Scientist: How does a binder cover exposed hydrophobic side chains on helices while also satisfying the charges and backbone groups of a neighbouring chain end? That is the problem at this site on an ArnR1-like winged helix-turn-helix domain-containing protein from the TACK group.

The target is: MRPDIIVIARILDALYNEGRMKKTHLQMASRLNYPAFIKYIEWLQEKKLVRLIEDKDGEYLELTQQGRESYERVVTWLKDYLGKL

The starting minibinder is: DEEEEEEDDEEKRKELRKELKKLKKIVEKLIKKAKKSPGSEEDKELLDDIEGFKFIIEIFEDEDEEFSEREVEQIEKLKQAIRYYIEKFKRAQ

Modelled complex:
């Protein structure tokens, strides 16, 4: 499945602003149903933009360094040319 | 007529994929040139924008799936943005 760039930007934006998030919170921010959300997370992990982190409180998702760089490039362009997130 | 409209849309989408590949090559060349001659702070911001376009092109190029109508619109806006930045980059050189 090819991801929608607006949805990718929304997920990256949520992680960028929050730092790290549990899956359920990130899913809510993405506005995706669960099956679609999982596909997006798998895509982001394959591209090495997001990683899974295990902590005492459970599992979290966060941006990699590459993910932060990609967010900064994508969000600036989207705000200027495709409309707001 | 819907079958003909679907065939026209398919051919339009194939042309869009060809155009994306051409744009990607142009963007890659600009990135190479910009990295050889790092300039002012404005040149660095322009380079970041161009690298962002490469990432976005790669999202659309990544699979053989047909473009949705929304994706077609996004690609057309992307083409306009890239052409604008190419002209600005040429003038900054």
């Amino acid at each position: 499945m090819r991801p929608d760039i607006i949805v990718i930007a929304r997920i990256l934006d949520a992680l960028y602003n929050e730092g790290r998030m549990k899956k359920t919170h990130l899913q809510m921010a993405s506005r995706l149903n669960y099956p679609a959300f999982i596909k997006y997370i798998e895509w982001l992990q394959e591209k090495k933009l997001v990683r899974l982190i295990e902590d005492k409180d459970g599992e979290y998702l966060e941006l990699t360094q590459q993910g932060r760089e990609s967010y900064e490039r994508v969000v600036t362009w989207l705000k200027d040319y495709l409309g707001k997130l | 007529d819907e079958e003909e409209e679907e065939e026209d849309d398919e051919e339009k989408r194939k042309e869009l994929r060809k155009e994306l590949k051409k744009l990607k090559k142009i963007v890659e060349k600009l990135i190479k040139k910009a990295k050889k001659s790092p300039g002012s702070e404005e040149d660095k911001e322009l380079l970041d924008d161009i690298e962002g376009f490469k990432f976005i092109i790669e999202i659309f190029e990544d699979e053989d799936e047909e473009f949705s109508e929304r994706e077609v619109e996004q690609i057309e806006k992307l083409k306009q943005a890239i052409r604008y930045y190419i002209e600005k980059f040429k003038r900054a050189q």

Colleague: Every structure and binding outcome here comes from computation, not experiment. Each mutant of the binder is compared with the parent sequence, the best design so far.

Scientist: What about leucine in place of Ile59, with tryptophan in place of both Glu63 and Phe67? On the target, Ile59 touches Pro3, Ile5 and Trp43, Glu63 hydrogen-bonds to the backbone of Met1 and Arg2, and Phe67 lies against Arg2.

Colleague: Predicted affinity falls. No reliable complex emerges, and no single substitution can be blamed.

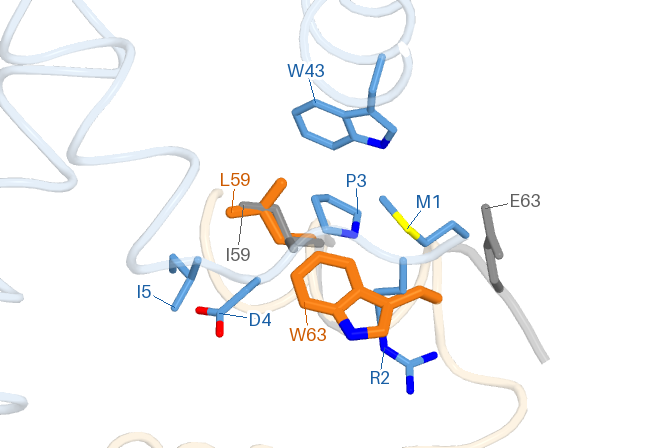
Leu59 and Trp63 overlaid on the parent pose near target Met1, Arg2 and Trp43, with old side chains gray, new ones orange and target residues blue. These views use one predicted model apiece and draw its polar contacts as dashes; a bond that most other predictions lack is treated as absent in the text.

Scientist: And alanine in place of Phe60, which only grazes target Arg2 and Ile5?

Colleague: The modelled interface deteriorates, and the binder's placement becomes uncertain. Such faint contacts hardly explain that; perhaps bulk here supports the binder's second helix.

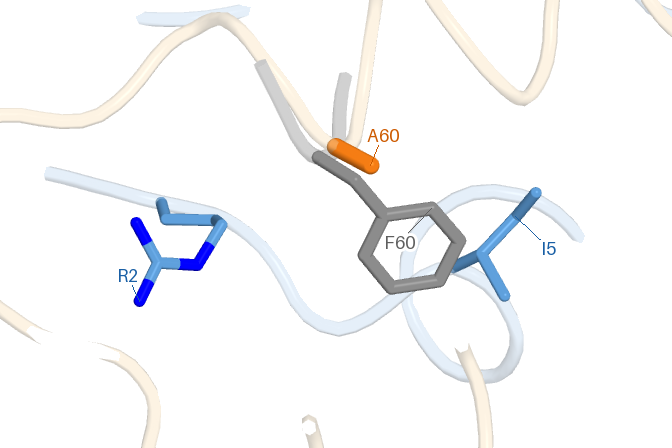
Alanine in place of Phe60, near target Arg2 and Ile5.

Scientist: Glutamine in place of Asp48, which brushes target Arg73?

Colleague: Predicted affinity holds steady. Gln48 is equally peripheral, which may be why, although binder Arg70 loses contact with target Ile6. The parent sequence stays.

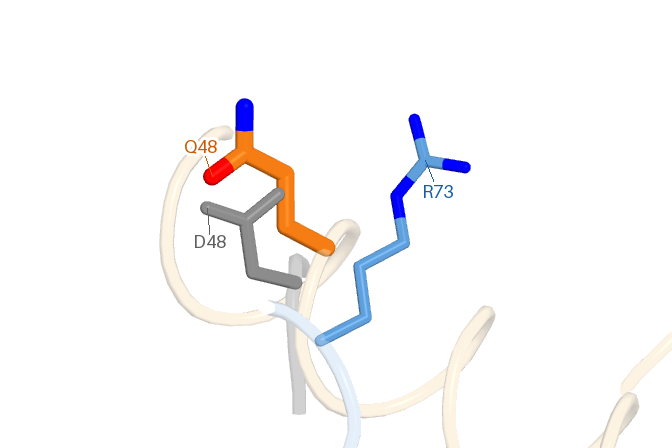
Glutamine in place of Asp48, near target Arg73.

Scientist: Binder Glu51 forms a salt bridge with that same Arg73. What does isoleucine in its place do?

Colleague: The modelled interface is about as good, and Glu51 stays. Ile51 still rests against the arginine, so the charge pairing seems dispensable.

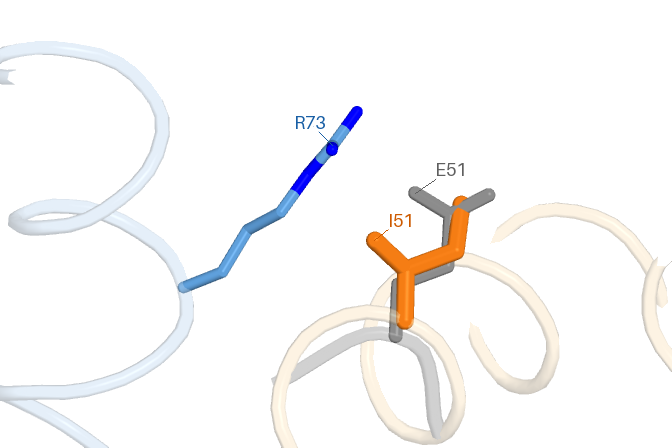
Isoleucine in place of Glu51, beside target Arg73.

Scientist: Take glutamine in place of Phe67, the loop residue lying against target Arg2.

Colleague: Predicted affinity falls, with no dependable binding arrangement. An aromatic ring can offer arginine a broad face, which glutamine probably cannot match.

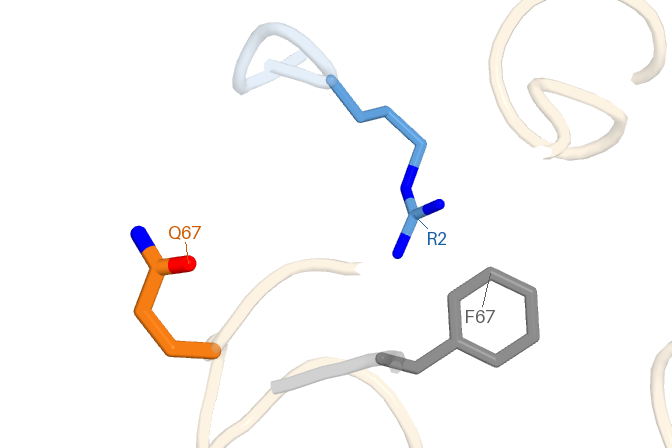
Gln67 overlaid on the parent pose, beside target Arg2.

Scientist: Suppose aspartate replaces Glu51, phenylalanine Glu71, and leucine Tyr85. The glutamates form salt bridges with target Arg73 and Arg2 respectively, and Tyr85 touches target Tyr81.

Colleague: The modelled interface deteriorates, leaving no convincing pose. Losing the charge partner of target Arg2 is a plausible cause, but that substitution is not isolated.

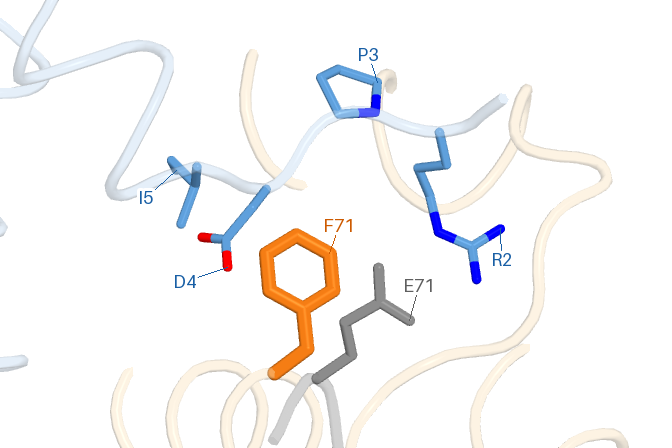
Phe71 overlaid on the parent pose, near target Arg2, Pro3, Asp4 and Ile5.

Scientist: What about just glutamine in place of Glu63, which hydrogen-bonds to the target's backbone at Met1 and Arg2?

Colleague: Predicted affinity falls, and the binder cannot be placed reliably. The loop may need a suitably positioned carboxylate near the target's amino terminus.

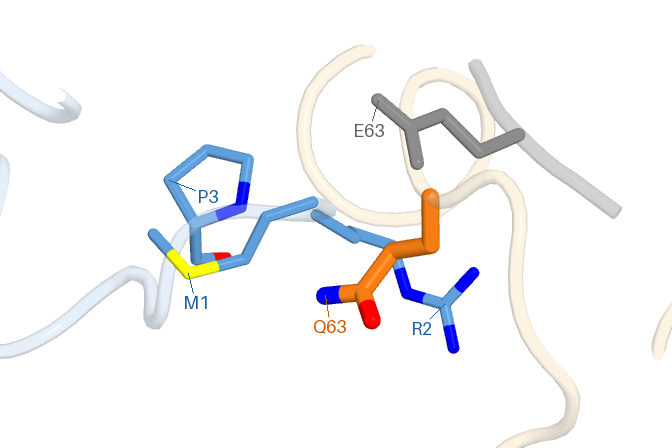
Gln63 overlaid on the parent pose, near target Met1, Arg2 and Pro3.

Scientist: And serine in place of Glu65, whose backbone hydrogen-bonds to target Arg2?

Colleague: There is no appreciable change in predicted affinity, so it is not carried forward. Ser65 keeps that bond and adds a side-chain bond to the arginine. The backbone probably matters more here.

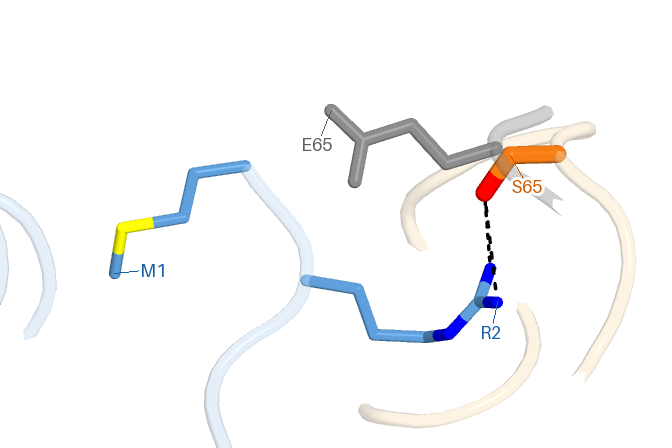
Serine in place of Glu65, near target Met1 and Arg2.

Scientist: In the binder's second helix, Ile56 touches target Trp77. What happens with leucine in its place?

Colleague: The modelled interface improves, and this mutant becomes the parent sequence. Leu56 reaches target Ile5 and Val74 as well as Trp77, while binder Arg70 and Gln74 gain contacts with target Asp4, and Arg70 leaves target Ile6. Branching farther from the backbone apparently suits this hydrophobic patch.

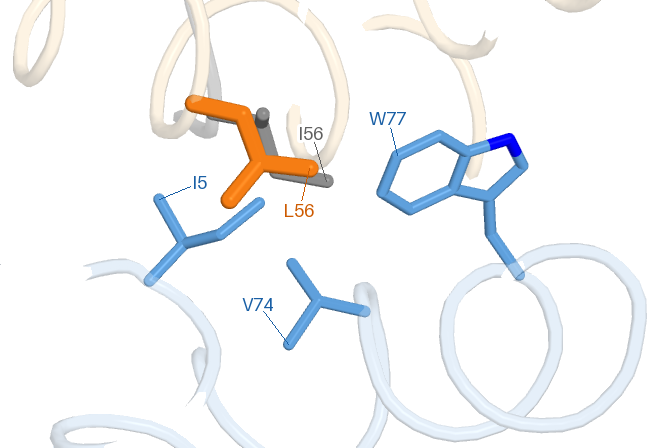
Leucine in place of Ile56, with target Ile5, Val74 and Trp77.

Scientist: Tyrosine in place of Phe53, which also leans on target Trp77?

Colleague: Predicted affinity falls. Tyr53 keeps that contact, but binder Leu56 loses target Val74, and binder Gln74 loses target Ile5. Accommodating the hydroxyl may shift the surrounding packing.

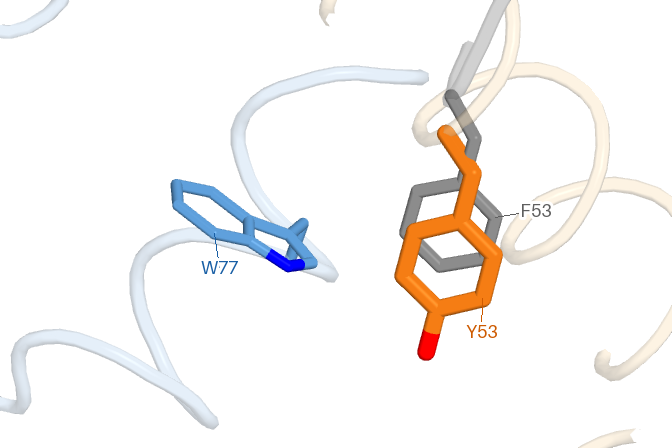
Tyrosine in place of Phe53, beside target Trp77.

Scientist: Consider tryptophan in place of Asp62, aspartate in place of Glu66 and methionine in place of Gln74. On the target, Asp62 now skims Trp43 and Lys47, the backbone of Glu66 bonds to Arg2, and Gln74 hydrogen-bonds to Asp4 and touches Ile5.

Colleague: The modelled interface deteriorates sharply, and no credible complex remains. Crowding in the loop or losing the glutamine's hydrogen bond could contribute, but the effects cannot be separated.

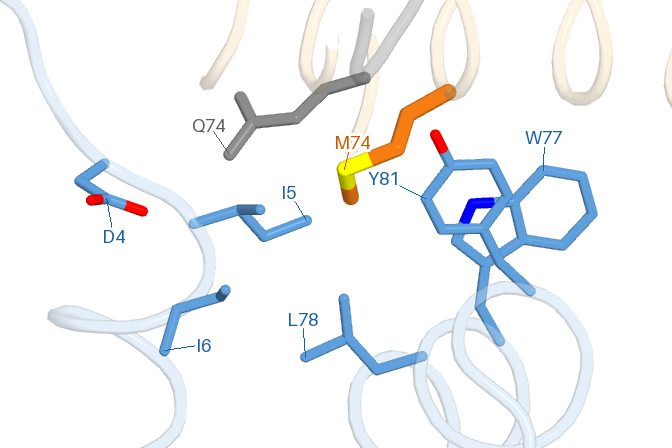
Methionine in place of Gln74, near target Asp4, Ile5 and Trp77.

Scientist: What if serine in place of Glu65, the backbone partner of target Arg2, comes with lysine in place of Arg70, which pairs with target Asp4?

Colleague: Predicted affinity stays level, and neither is kept. Lys70 preserves the salt bridge, Ser65 bonds as before, and binder Glu63 regains a bond to the backbone of target Arg2. Either positive side chain seems adequate.

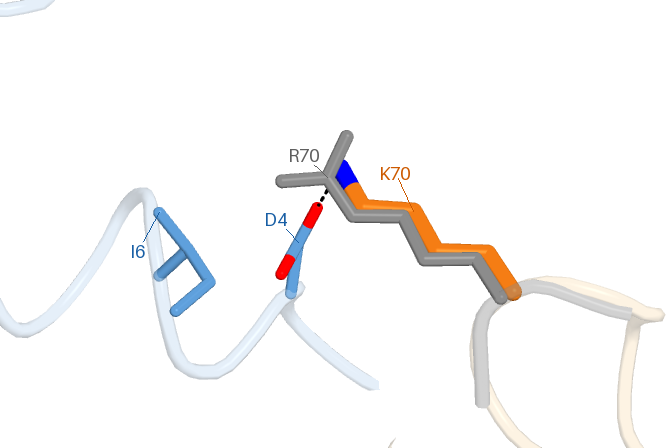
Lysine in place of Arg70, near target Asp4 and Ile6.

Scientist: And glutamate in place of Asp62, with glycine in place of Glu63? Asp62 scarcely reaches target Trp43 and Lys47, while Glu63 contacts target Met1 and Arg2.

Colleague: Predicted affinity rises, and both enter the parent sequence. Glu62 forms a salt bridge with target Lys47, lies against Trp43 and Arg2, and bonds to that arginine through its backbone. Gly63 makes little contact, and binder Arg70 and Gln74 lose some contact with target Asp4. The longer Glu62 may take over as the loop's acidic anchor, which would explain why Glu63 is expendable here, though credit belongs to the pair.

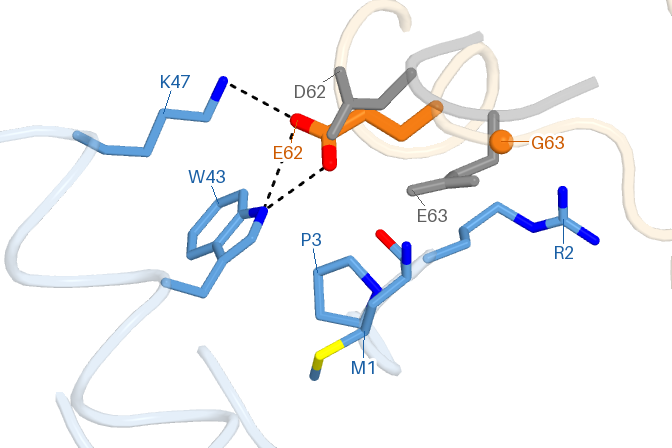
Glutamate in place of Asp62 and glycine in place of Glu63, near target Arg2, Trp43 and Lys47.

Scientist: In the third helix, what about serine in place of Ala81, which now touches target Trp77?

Colleague: The modelled interface improves, so Ser81 is carried forward. It keeps the contact and adds a hydrogen bond to the tryptophan, the likely source of the gain.

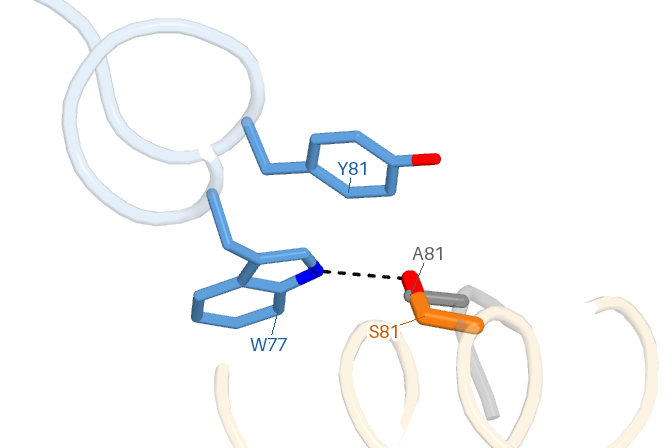
Serine in place of Ala81, near target Trp77 and Tyr81.

Scientist: Take leucine in place of both Glu51 and Phe60, with tyrosine in place of Phe67. The old residues contact target Arg73, Ile5 and Arg2 respectively.

Colleague: Predicted affinity rises, making this the parent sequence. Each keeps its partner, although Leu51 gives up the salt bridge, and the backbone of Leu60 gains a hydrogen bond to target Arg2. A better fit around that arginine may help, but no substitution earns individual credit.

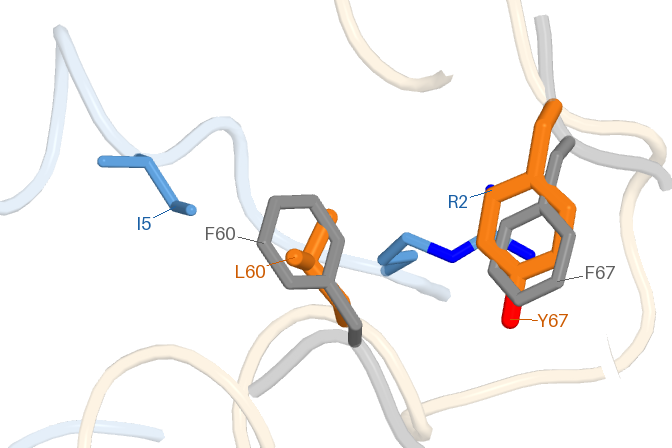
Leucine in place of Phe60 and tyrosine in place of Phe67, near target Arg2 and Ile5.

Scientist: Proline in place of Glu66, whose backbone bonds to target Arg2?

Colleague: The modelled interface is essentially unchanged, and Glu66 stays. Pro66 keeps the bond, presumably because its carbonyl remains available.

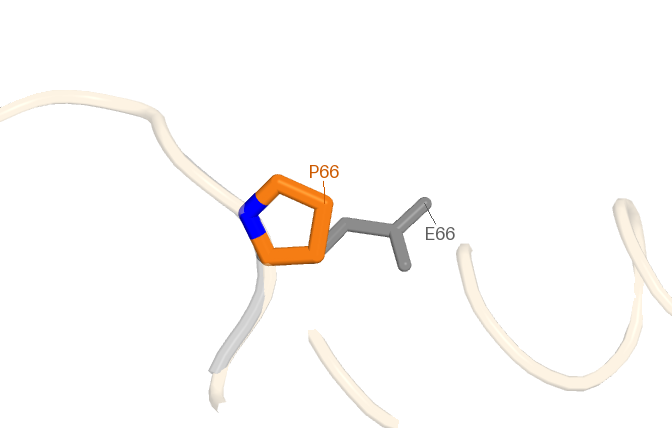
Proline in place of Glu66, with no target residue close enough to draw.

Scientist: Which design is best overall?

Colleague: The one carrying Leu51, Leu56, Leu60, Glu62, Gly63, Tyr67 and Ser81. Its interface is confidently predicted and far better than the starting model's.

Its sequence is: DEEEEEEDDEEKRKELRKELKKLKKIVEKLIKKAKKSPGSEEDKELLDDILGFKFLIEILEEGDEEYSEREVEQIEKLKQSIRYYIEKFKRAQ

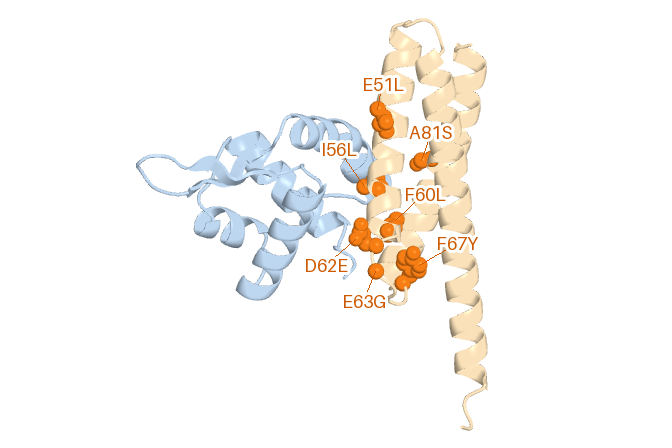
The final complex, with the target pale blue, the binder pale orange and substituted side chains as orange spheres.

Scientist: So what does this target want from a binder?

Colleague: The predictions favor a hydrophobic helix face, with binder Phe53, Phe55, Leu56, Ile59 and Leu60 covering the patch around target Ile5, Trp43, Leu49, Val74 and Trp77. A small hydroxyl at binder position 81 also suits Trp77. Around that patch, they favor complementary charges: Glu62 for target Lys47, Glu71 for target Arg2, and arginine or lysine at position 70 for target Asp4. The binder's loop should surround target Arg2 with backbone hydrogen bonds and phenylalanine or tyrosine at position 67.

Binder positions 48, 51, 65 and 66 appear more tolerant. The predictions argue against tyrosine at 53, alanine at 60, glutamine at 67 and swapping Glu63 alone for glutamine. Tryptophans in the loop also look unpromising, though they appear only alongside other substitutions.